Researcher: The target is a nuclear transport factor 2 family protein from Gammaproteobacteria. Its site spans helices, strands and loops, mixing hydrophobic and charged side chains.

Target sequence: MSDEAKIRKIMELYTIGTYEGDANKLHQSFHPKAVMNGYLMGELMIATPDPFIEEMCKAPIKNATTDYKGEITYIDIAGKVATVILKEIGFPGGLSFTNYFHLIDDGSGWKIISKAFNSTP

Starting nanobody: QVQLQESGGGLVQPGGSLTLSCAASGYTSGILDMGWFRQAPGKENEGVAAINVKYGSTTYADSVKGRFTISRDNAKDTVYLRMNSLKPEDTAIYYCASLTILPNGRGFKRYWGQGTQVTVSS

Folding the sequences together gives this model.
Amino acid sequence: MSDEAKIRKIMELYTIGTYEGDANKLHQSFHPKAVMNGYLMGELMIATPDPFIEEMCKAPIKNATTDYKGEITYIDIAGKVATVILKEIGFPGGLSFTNYFHLIDDGSGWKIISKAFNSTP
Amino acid sequence: QVQLQESGGGLVQPGGSLTLSCAASGYTSGILDMGWFRQAPGKENEGVAAINVKYGSTTYADSVKGRFTISRDNAKDTVYLRMNSLKPEDTAIYYCASLTILPNGRGFKRYWGQGTQVTVSS
Repeated sequence: MSDEAKIRKIMELYTIGTYEGDANKLHQSFHPKAVMNGYLMGELMIATPDPFIEEMCKAPIKNATTDYKGEITYIDIAGKVATVILKEIGFPGGLSFTNYFHLIDDGSGWKIISKAFNSTP
Repeated sequence: QVQLQESGGGLVQPGGSLTLSCAASGYTSGILDMGWFRQAPGKENEGVAAINVKYGSTTYADSVKGRFTISRDNAKDTVYLRMNSLKPEDTAIYYCASLTILPNGRGFKRYWGQGTQVTVSS
């Protein structure tokens, strides 16, 4: 399996885990030391994935809407690091996100090491 | 922590109107949006309407567009759901909810009220 195919599988764990509120899939997609930073409705977040995973599990998107969709619009691989841009739509309240992911293969497989995001609105 | 208190539910005839209110207290400075979800017997929870605190933009479920209006009193951290032309299908427990950023931006949470019953019955 190519590195691109492996990275796309990681992004699938992330999107499916987010929609279903599946903590196992979400934890598998993120590196244990990952950061998650961005703007949620104009408010700055400087965080880690754990609060996000906890909330997705407590209030899964699937229980509020079926409109959730994620699309990779950019992927670039340089050795054992990569960048992915993922556009998400269809969150409750009509939220959309642009996500800038960095991934790394630290010898244990590809994992998300950083997510920088911005919501619309 | 955010605390949400709903009021205004009740029994109404088809075609009638009700206005729900939801007052937020506690950590209200972190509230990003407020809105309403509903759960009818035997059905999943569904989003009804939401209002963005900063920009005032609103969203509605297709099933309530043109009949329901969400508004917010900025001075009181209170949102209202004016429900007109009520139908039996609108019968549900209505929950106020807020999407709230946690202190120092370390995460976010959705907070829920206890719910208020709306029954539309002839």

Modeller: All structures and outcomes here are computed, with nothing measured in a laboratory. Each candidate is made from, and compared with, the incumbent, the best design so far. Numbering runs sequentially along each chain, without an antibody scheme, and substitutions are always in the nanobody.

Researcher: What happens with T59D in CDR2 and F108Y in CDR3?

Modeller: This candidate is predicted to bind far more weakly. Originally, T59 rests against target G93, and F108 sits among target L40, M45, F52, E55 and M56. A hydroxyl may suit that largely hydrophobic patch poorly, and aspartate may be costly to bury. With no reliable placement for the candidate, both remain guesses.

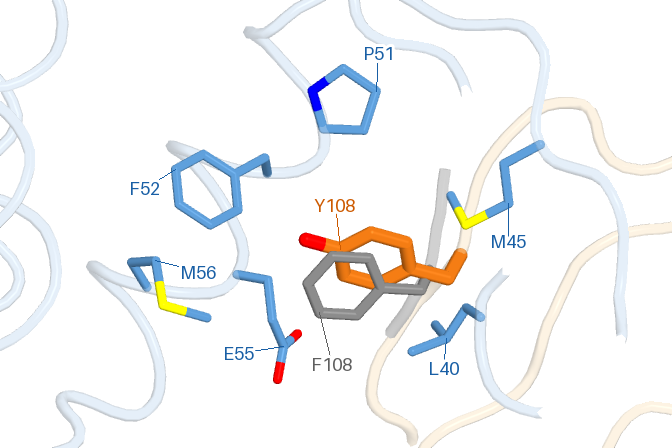
F108Y beside target L40, M45, F52, E55 and M56, with the old side chain gray, the new one orange and target residues blue. Only one of the repeated predictions is pictured each time, with dashes for its possible hydrogen bonds; the text counts only contacts that most of the models share.

Researcher: How about K54R in CDR2, with L99F and R110H in CDR3?

Modeller: Much weaker binding is predicted again. Beforehand, K54 grazes target M41, G42 and E43, L99 grazes target L40, M41 and L95, and the R110 backbone hydrogen-bonds to target E55. The new complex is too uncertain for contacts to explain the loss.

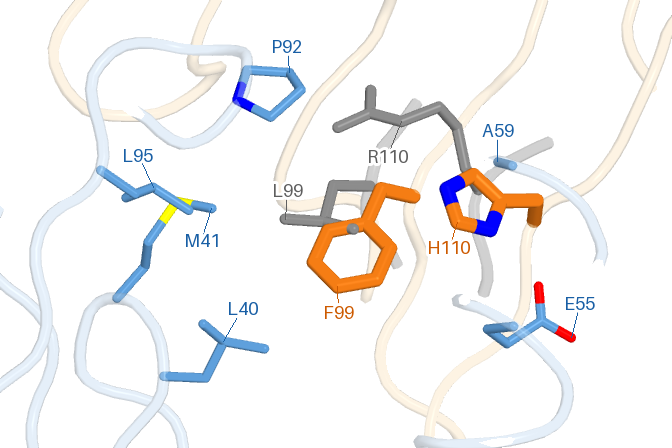
R110H and L99F with target L40, M41, E55, A59, P92 and L95.

Researcher: And K54R and R110H with S57I in CDR2?

Modeller: That combination is predicted to bind far more tightly and becomes the incumbent. R54 forms a salt bridge with target E43. I57 lies against target P121, where serine had no lasting contact. H110 keeps the backbone bond to target E55, adds another hydrogen bond to it and meets target A59. Charge pairing, hydrophobic contact and hydrogen bonding could all contribute.

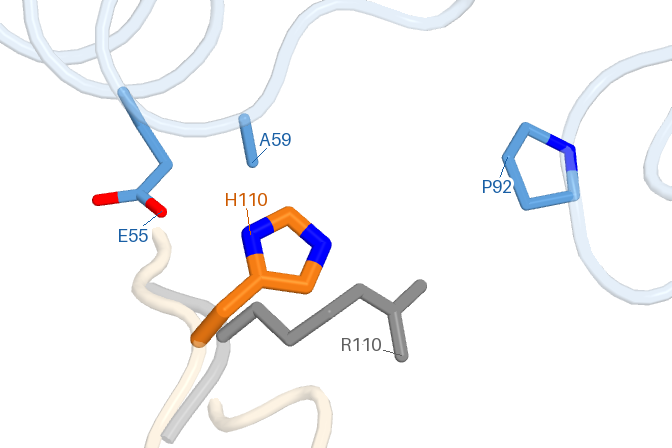
R110H with target E55, A59 and P92.

Researcher: What does R54K do alongside R106Q in CDR3?

Modeller: The candidate is predicted to bind more weakly. Lysine loses the salt bridge to target E43 and only brushes target M41 and G42. Position 106 skims target I46, A47 and P51 with either side chain. Arginine's longer reach at 54 may matter, although the substitutions are not separated.

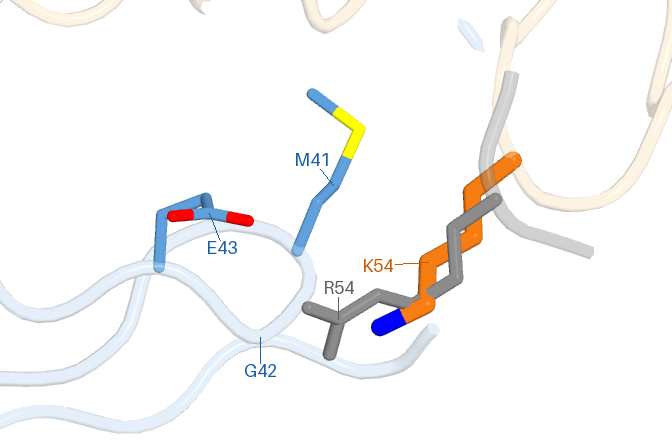
R54K with target M41, G42 and E43.

Researcher: Suppose R54K comes with H110F instead?

Modeller: Predicted binding is weaker here too. The bridge to target E43 disappears again. F110 retains the backbone bond and lies against target E55, M56 and A59, but its ring cannot supply histidine's extra hydrogen bond. The added packing apparently does not repay the lost polar contacts.

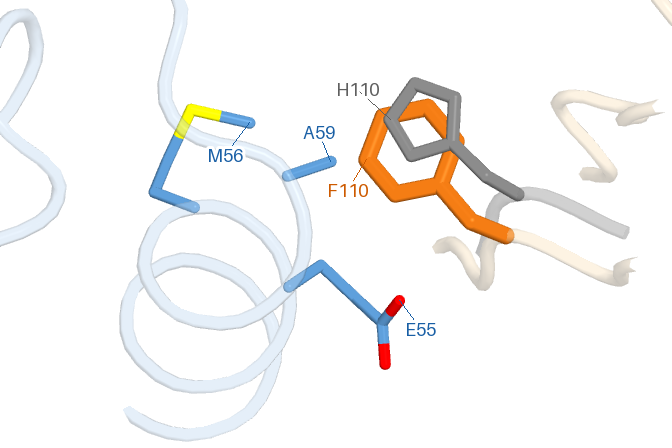
H110F with target E55, M56 and A59.

Researcher: What about N104D and H110Y, both in CDR3?

Modeller: This pair is predicted to bind much more weakly. Position 104 has no persistent target contact either way. Y110 touches target A59 and P92 and keeps the backbone bond to target E55, but loses the other hydrogen bond. Tyrosine's hydroxyl may lie too far out to replace histidine's nitrogen.

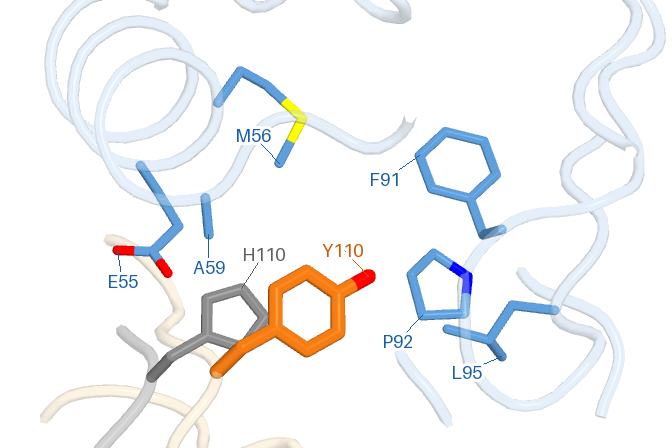
H110Y with target E55, M56, A59, F91, P92 and L95.

Researcher: How do L99A and H110R fare?

Modeller: The prediction is far weaker binding. Alanine gives up leucine's light touch on target M41. Arginine keeps only the backbone bond to target E55, losing the extra hydrogen bond and the contact with target A59. Either loss could matter, and a positive charge near glutamate does not guarantee a salt bridge.

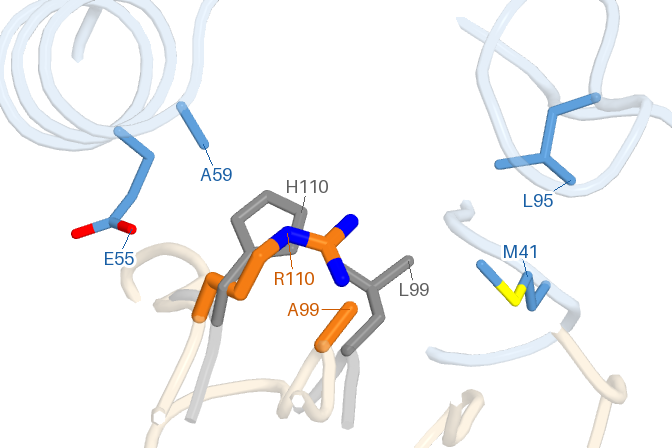
H110R and L99A with target M41, E55, A59 and L95.

Researcher: What does D33V in CDR1 do alone?

Modeller: It is predicted to bind more tightly and is carried forward. Aspartate grazes target M41, whereas valine grazes target P92, G93 and L95. In CDR2, A50 now settles against target P92, and N52 against target M41 and G93. Replacing a charge with a small hydrophobic group plausibly lets this face sit closer.

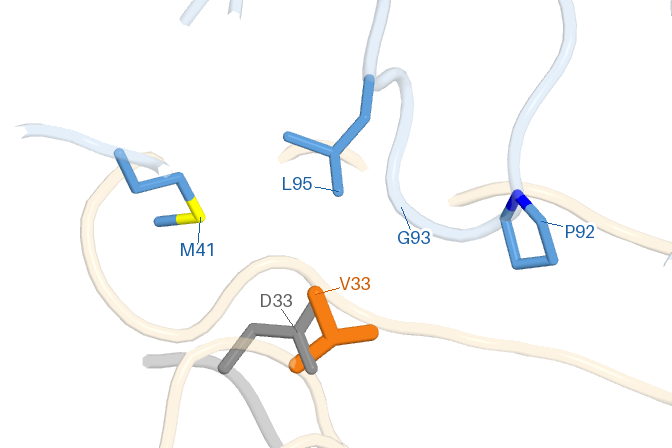
D33V with target M41, P92, G93 and L95.

Researcher: And V53T in CDR2?

Modeller: Predicted binding is essentially unchanged, so the incumbent stays. Neither of these similarly shaped side chains holds a target contact. Nanobody N52 gains a hydrogen bond to the backbone of target G93, without evident benefit.

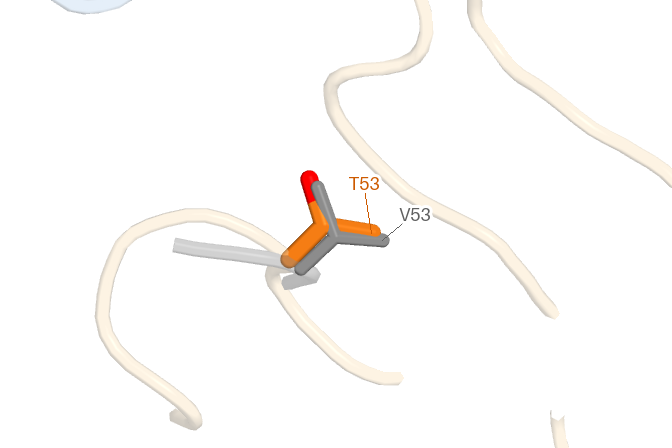
V53T, with no target residue near enough to draw.

Researcher: What follows from V33Y?

Modeller: The nanobody is predicted to bind far more weakly. Tyrosine presses on target P92, which valine only brushes, but A50 loses its packing there, as does H110 against target E55. The large ring may prop the surfaces apart. Taken with aspartate, this suggests position 33 suits something small and nonpolar.

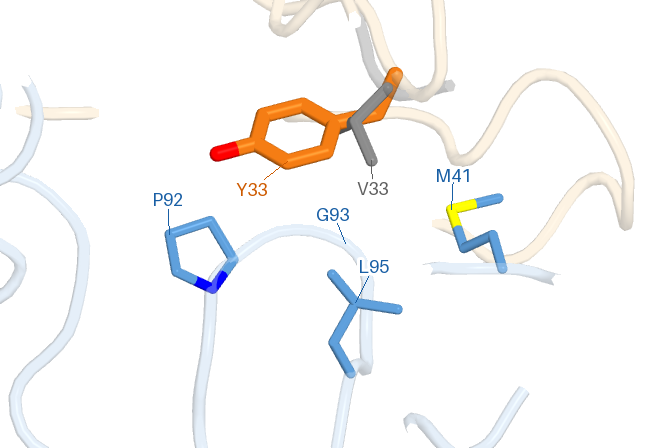
V33Y with target M41, P92, G93 and L95.

Researcher: Consider R106S, F108Y and K109A, all in CDR3.

Modeller: Much weaker binding is expected. In the incumbent, R106 skims target I46 and A47, F108 nestles against target L40, M45, F52 and E55, and K109 leans on target E55 near the like-charged target K58. The candidate cannot be placed reliably. F108Y has now appeared twice with this result, which is suggestive, but never alone.

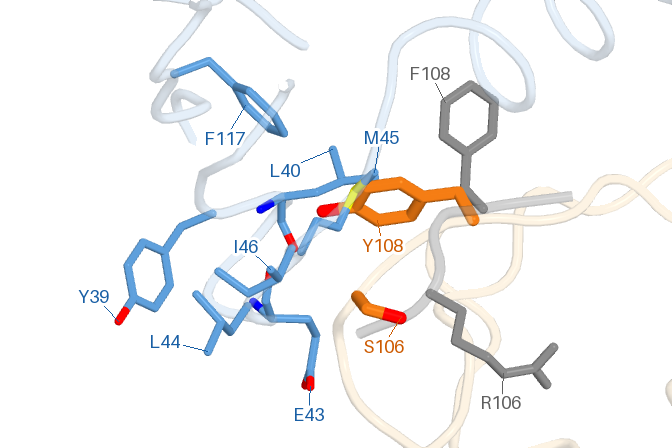
F108Y and R106S, overlaid on the earlier design's pose, with target L40, E43, L44, M45 and I46.

Researcher: What about G107T, in the same loop?

Modeller: That candidate is predicted to bind far more weakly. Glycine makes only glancing contact with target M45, and the threonine version has no dependable docked arrangement. The loop may need glycine's backbone freedom or lack room for a branched side chain.

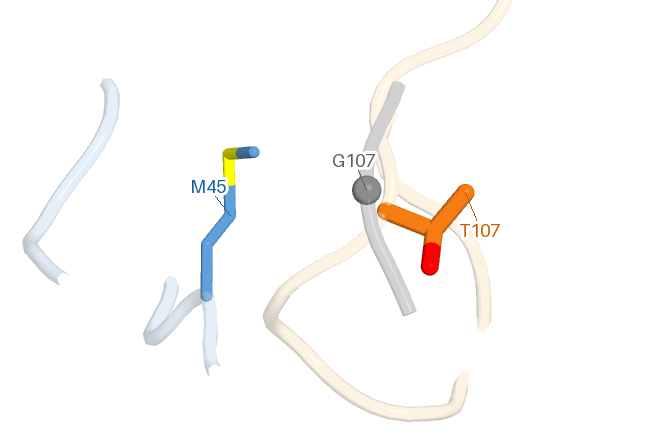
G107T, overlaid on the earlier design's pose, with target M45.

Researcher: How does I101L in CDR3 do with N104D?

Modeller: It is predicted to bind about as tightly, and neither substitution is kept. Leucine covers target E43 and M45 just as isoleucine does, and position 104 remains unengaged. F108 picks up target M56. The two aliphatic shapes seem comparable here.

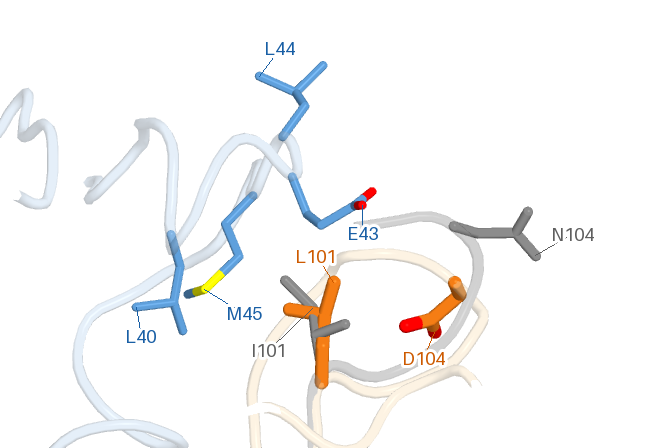
I101L and N104D with target L40, E43, L44 and M45.

Researcher: And L99F with N104D?

Modeller: Tighter binding is predicted, and both enter the incumbent. Where leucine only brushes target L95, phenylalanine packs against target L40 and L95. F108 gains target M56, while H110 loses its packing on target E55. Since D104 has no stable contact, the ring filling a hydrophobic gap is the likelier cause, though it is not isolated. L99F also belonged to an earlier losing candidate, so context may matter.

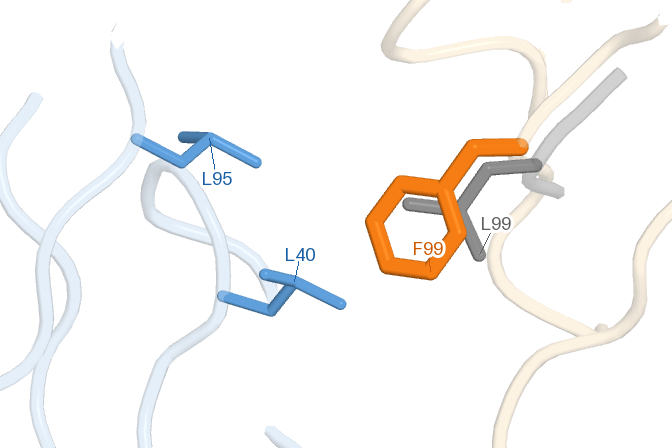
L99F with target L40 and L95.

Researcher: What comes of Y55L in CDR2, with G105S and K109M in CDR3?

Modeller: The candidate is predicted to bind much more weakly. L55 keeps tyrosine's contact with target P121 but loses target M41. S105 preserves the backbone pairing with target I46, adds a hydrogen bond to the backbone of target L44 and packs along target L44 to I46. M109 still meets target E55, without the like charge near target K58. Those apparent gains leave the large loss poorly explained, though losing target M41 may contribute.

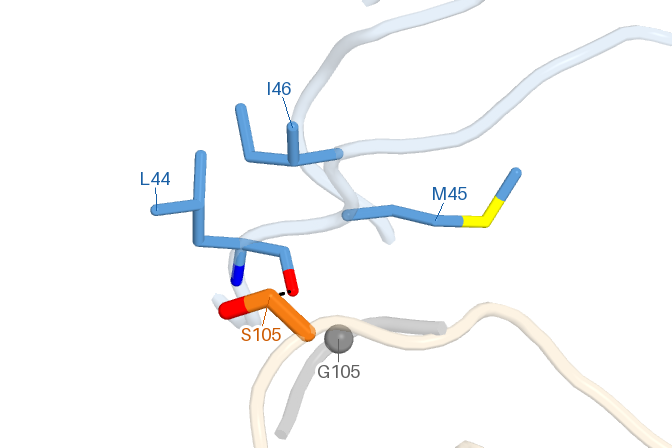
G105S with target L44, M45 and I46.

Researcher: How about L32D in CDR1, with Y55E and F108L?

Modeller: Far weaker binding is predicted. In the incumbent, L32 covers target L40 and M41, Y55 covers target M41 and P121, and F108 covers target F52, E55 and M56. No trustworthy complex emerges for the candidate. Carboxylates probably suit those hydrophobic surfaces badly, and leucine may not fill the ring's place, but the effects cannot be separated.

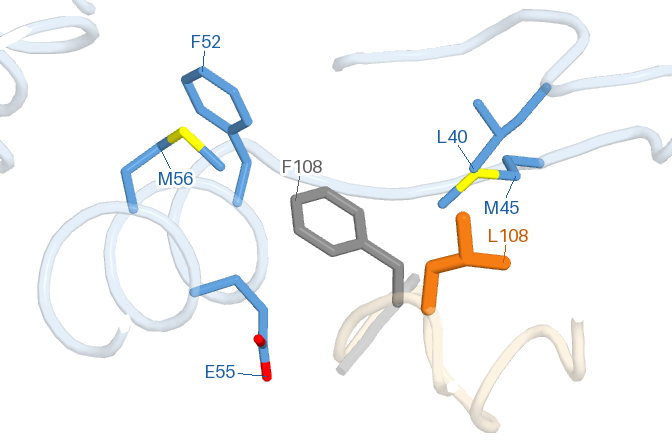
F108L with target L40, M45, F52, E55 and M56.

Researcher: Which design is best overall?

Modeller: The one carrying D33V, K54R, S57I, L99F, N104D and R110H. It is predicted to bind far more tightly than the starting nanobody, with a confidently modelled interface.

Final sequence: QVQLQESGGGLVQPGGSLTLSCAASGYTSGILVMGWFRQAPGKENEGVAAINVRYGITTYADSVKGRFTISRDNAKDTVYLRMNSLKPEDTAIYYCASFTILPDGRGFKHYWGQGTQVTVSS

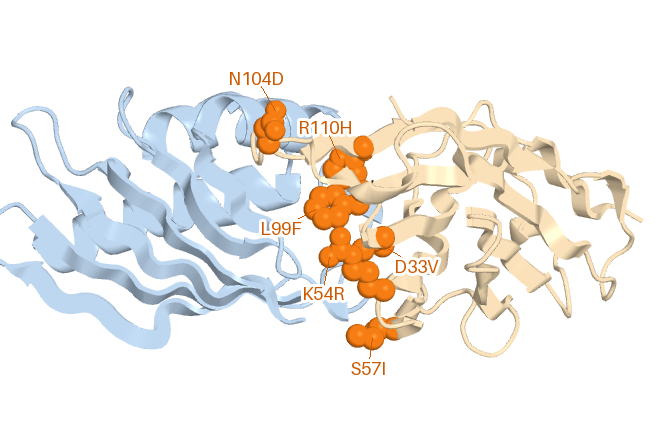
The whole final complex, with the target pale blue, the nanobody pale orange and side chains that differ from the start as orange spheres.

Researcher: So what does this target want from a binder?

Modeller: The predictions favor hydrophobic cover for target L40, M41 and L95, shared among nanobody L32, Y55, F99 and an aliphatic residue at 101. They also favor I57 against target P121, and F108 against target F52, E55 and M56. The preferred polar partners are arginine at 54 for target E43 and histidine at 110 for target E55. Most of these preferences are inferred from combined substitutions.

Backbone hydrogen bonds join nanobody G105 to target I46 and framework G47 to target N63, while nanobody T59 bonds to the backbone of target G93.

Single substitutions give the clearest advice: the predictions favor a small nonpolar residue at 33 and glycine at 107. They disfavor aspartate or a bulky ring at 33 and threonine at 107. Less certainly, they argue against replacing F108 or putting acidic side chains against the target's hydrophobic surfaces.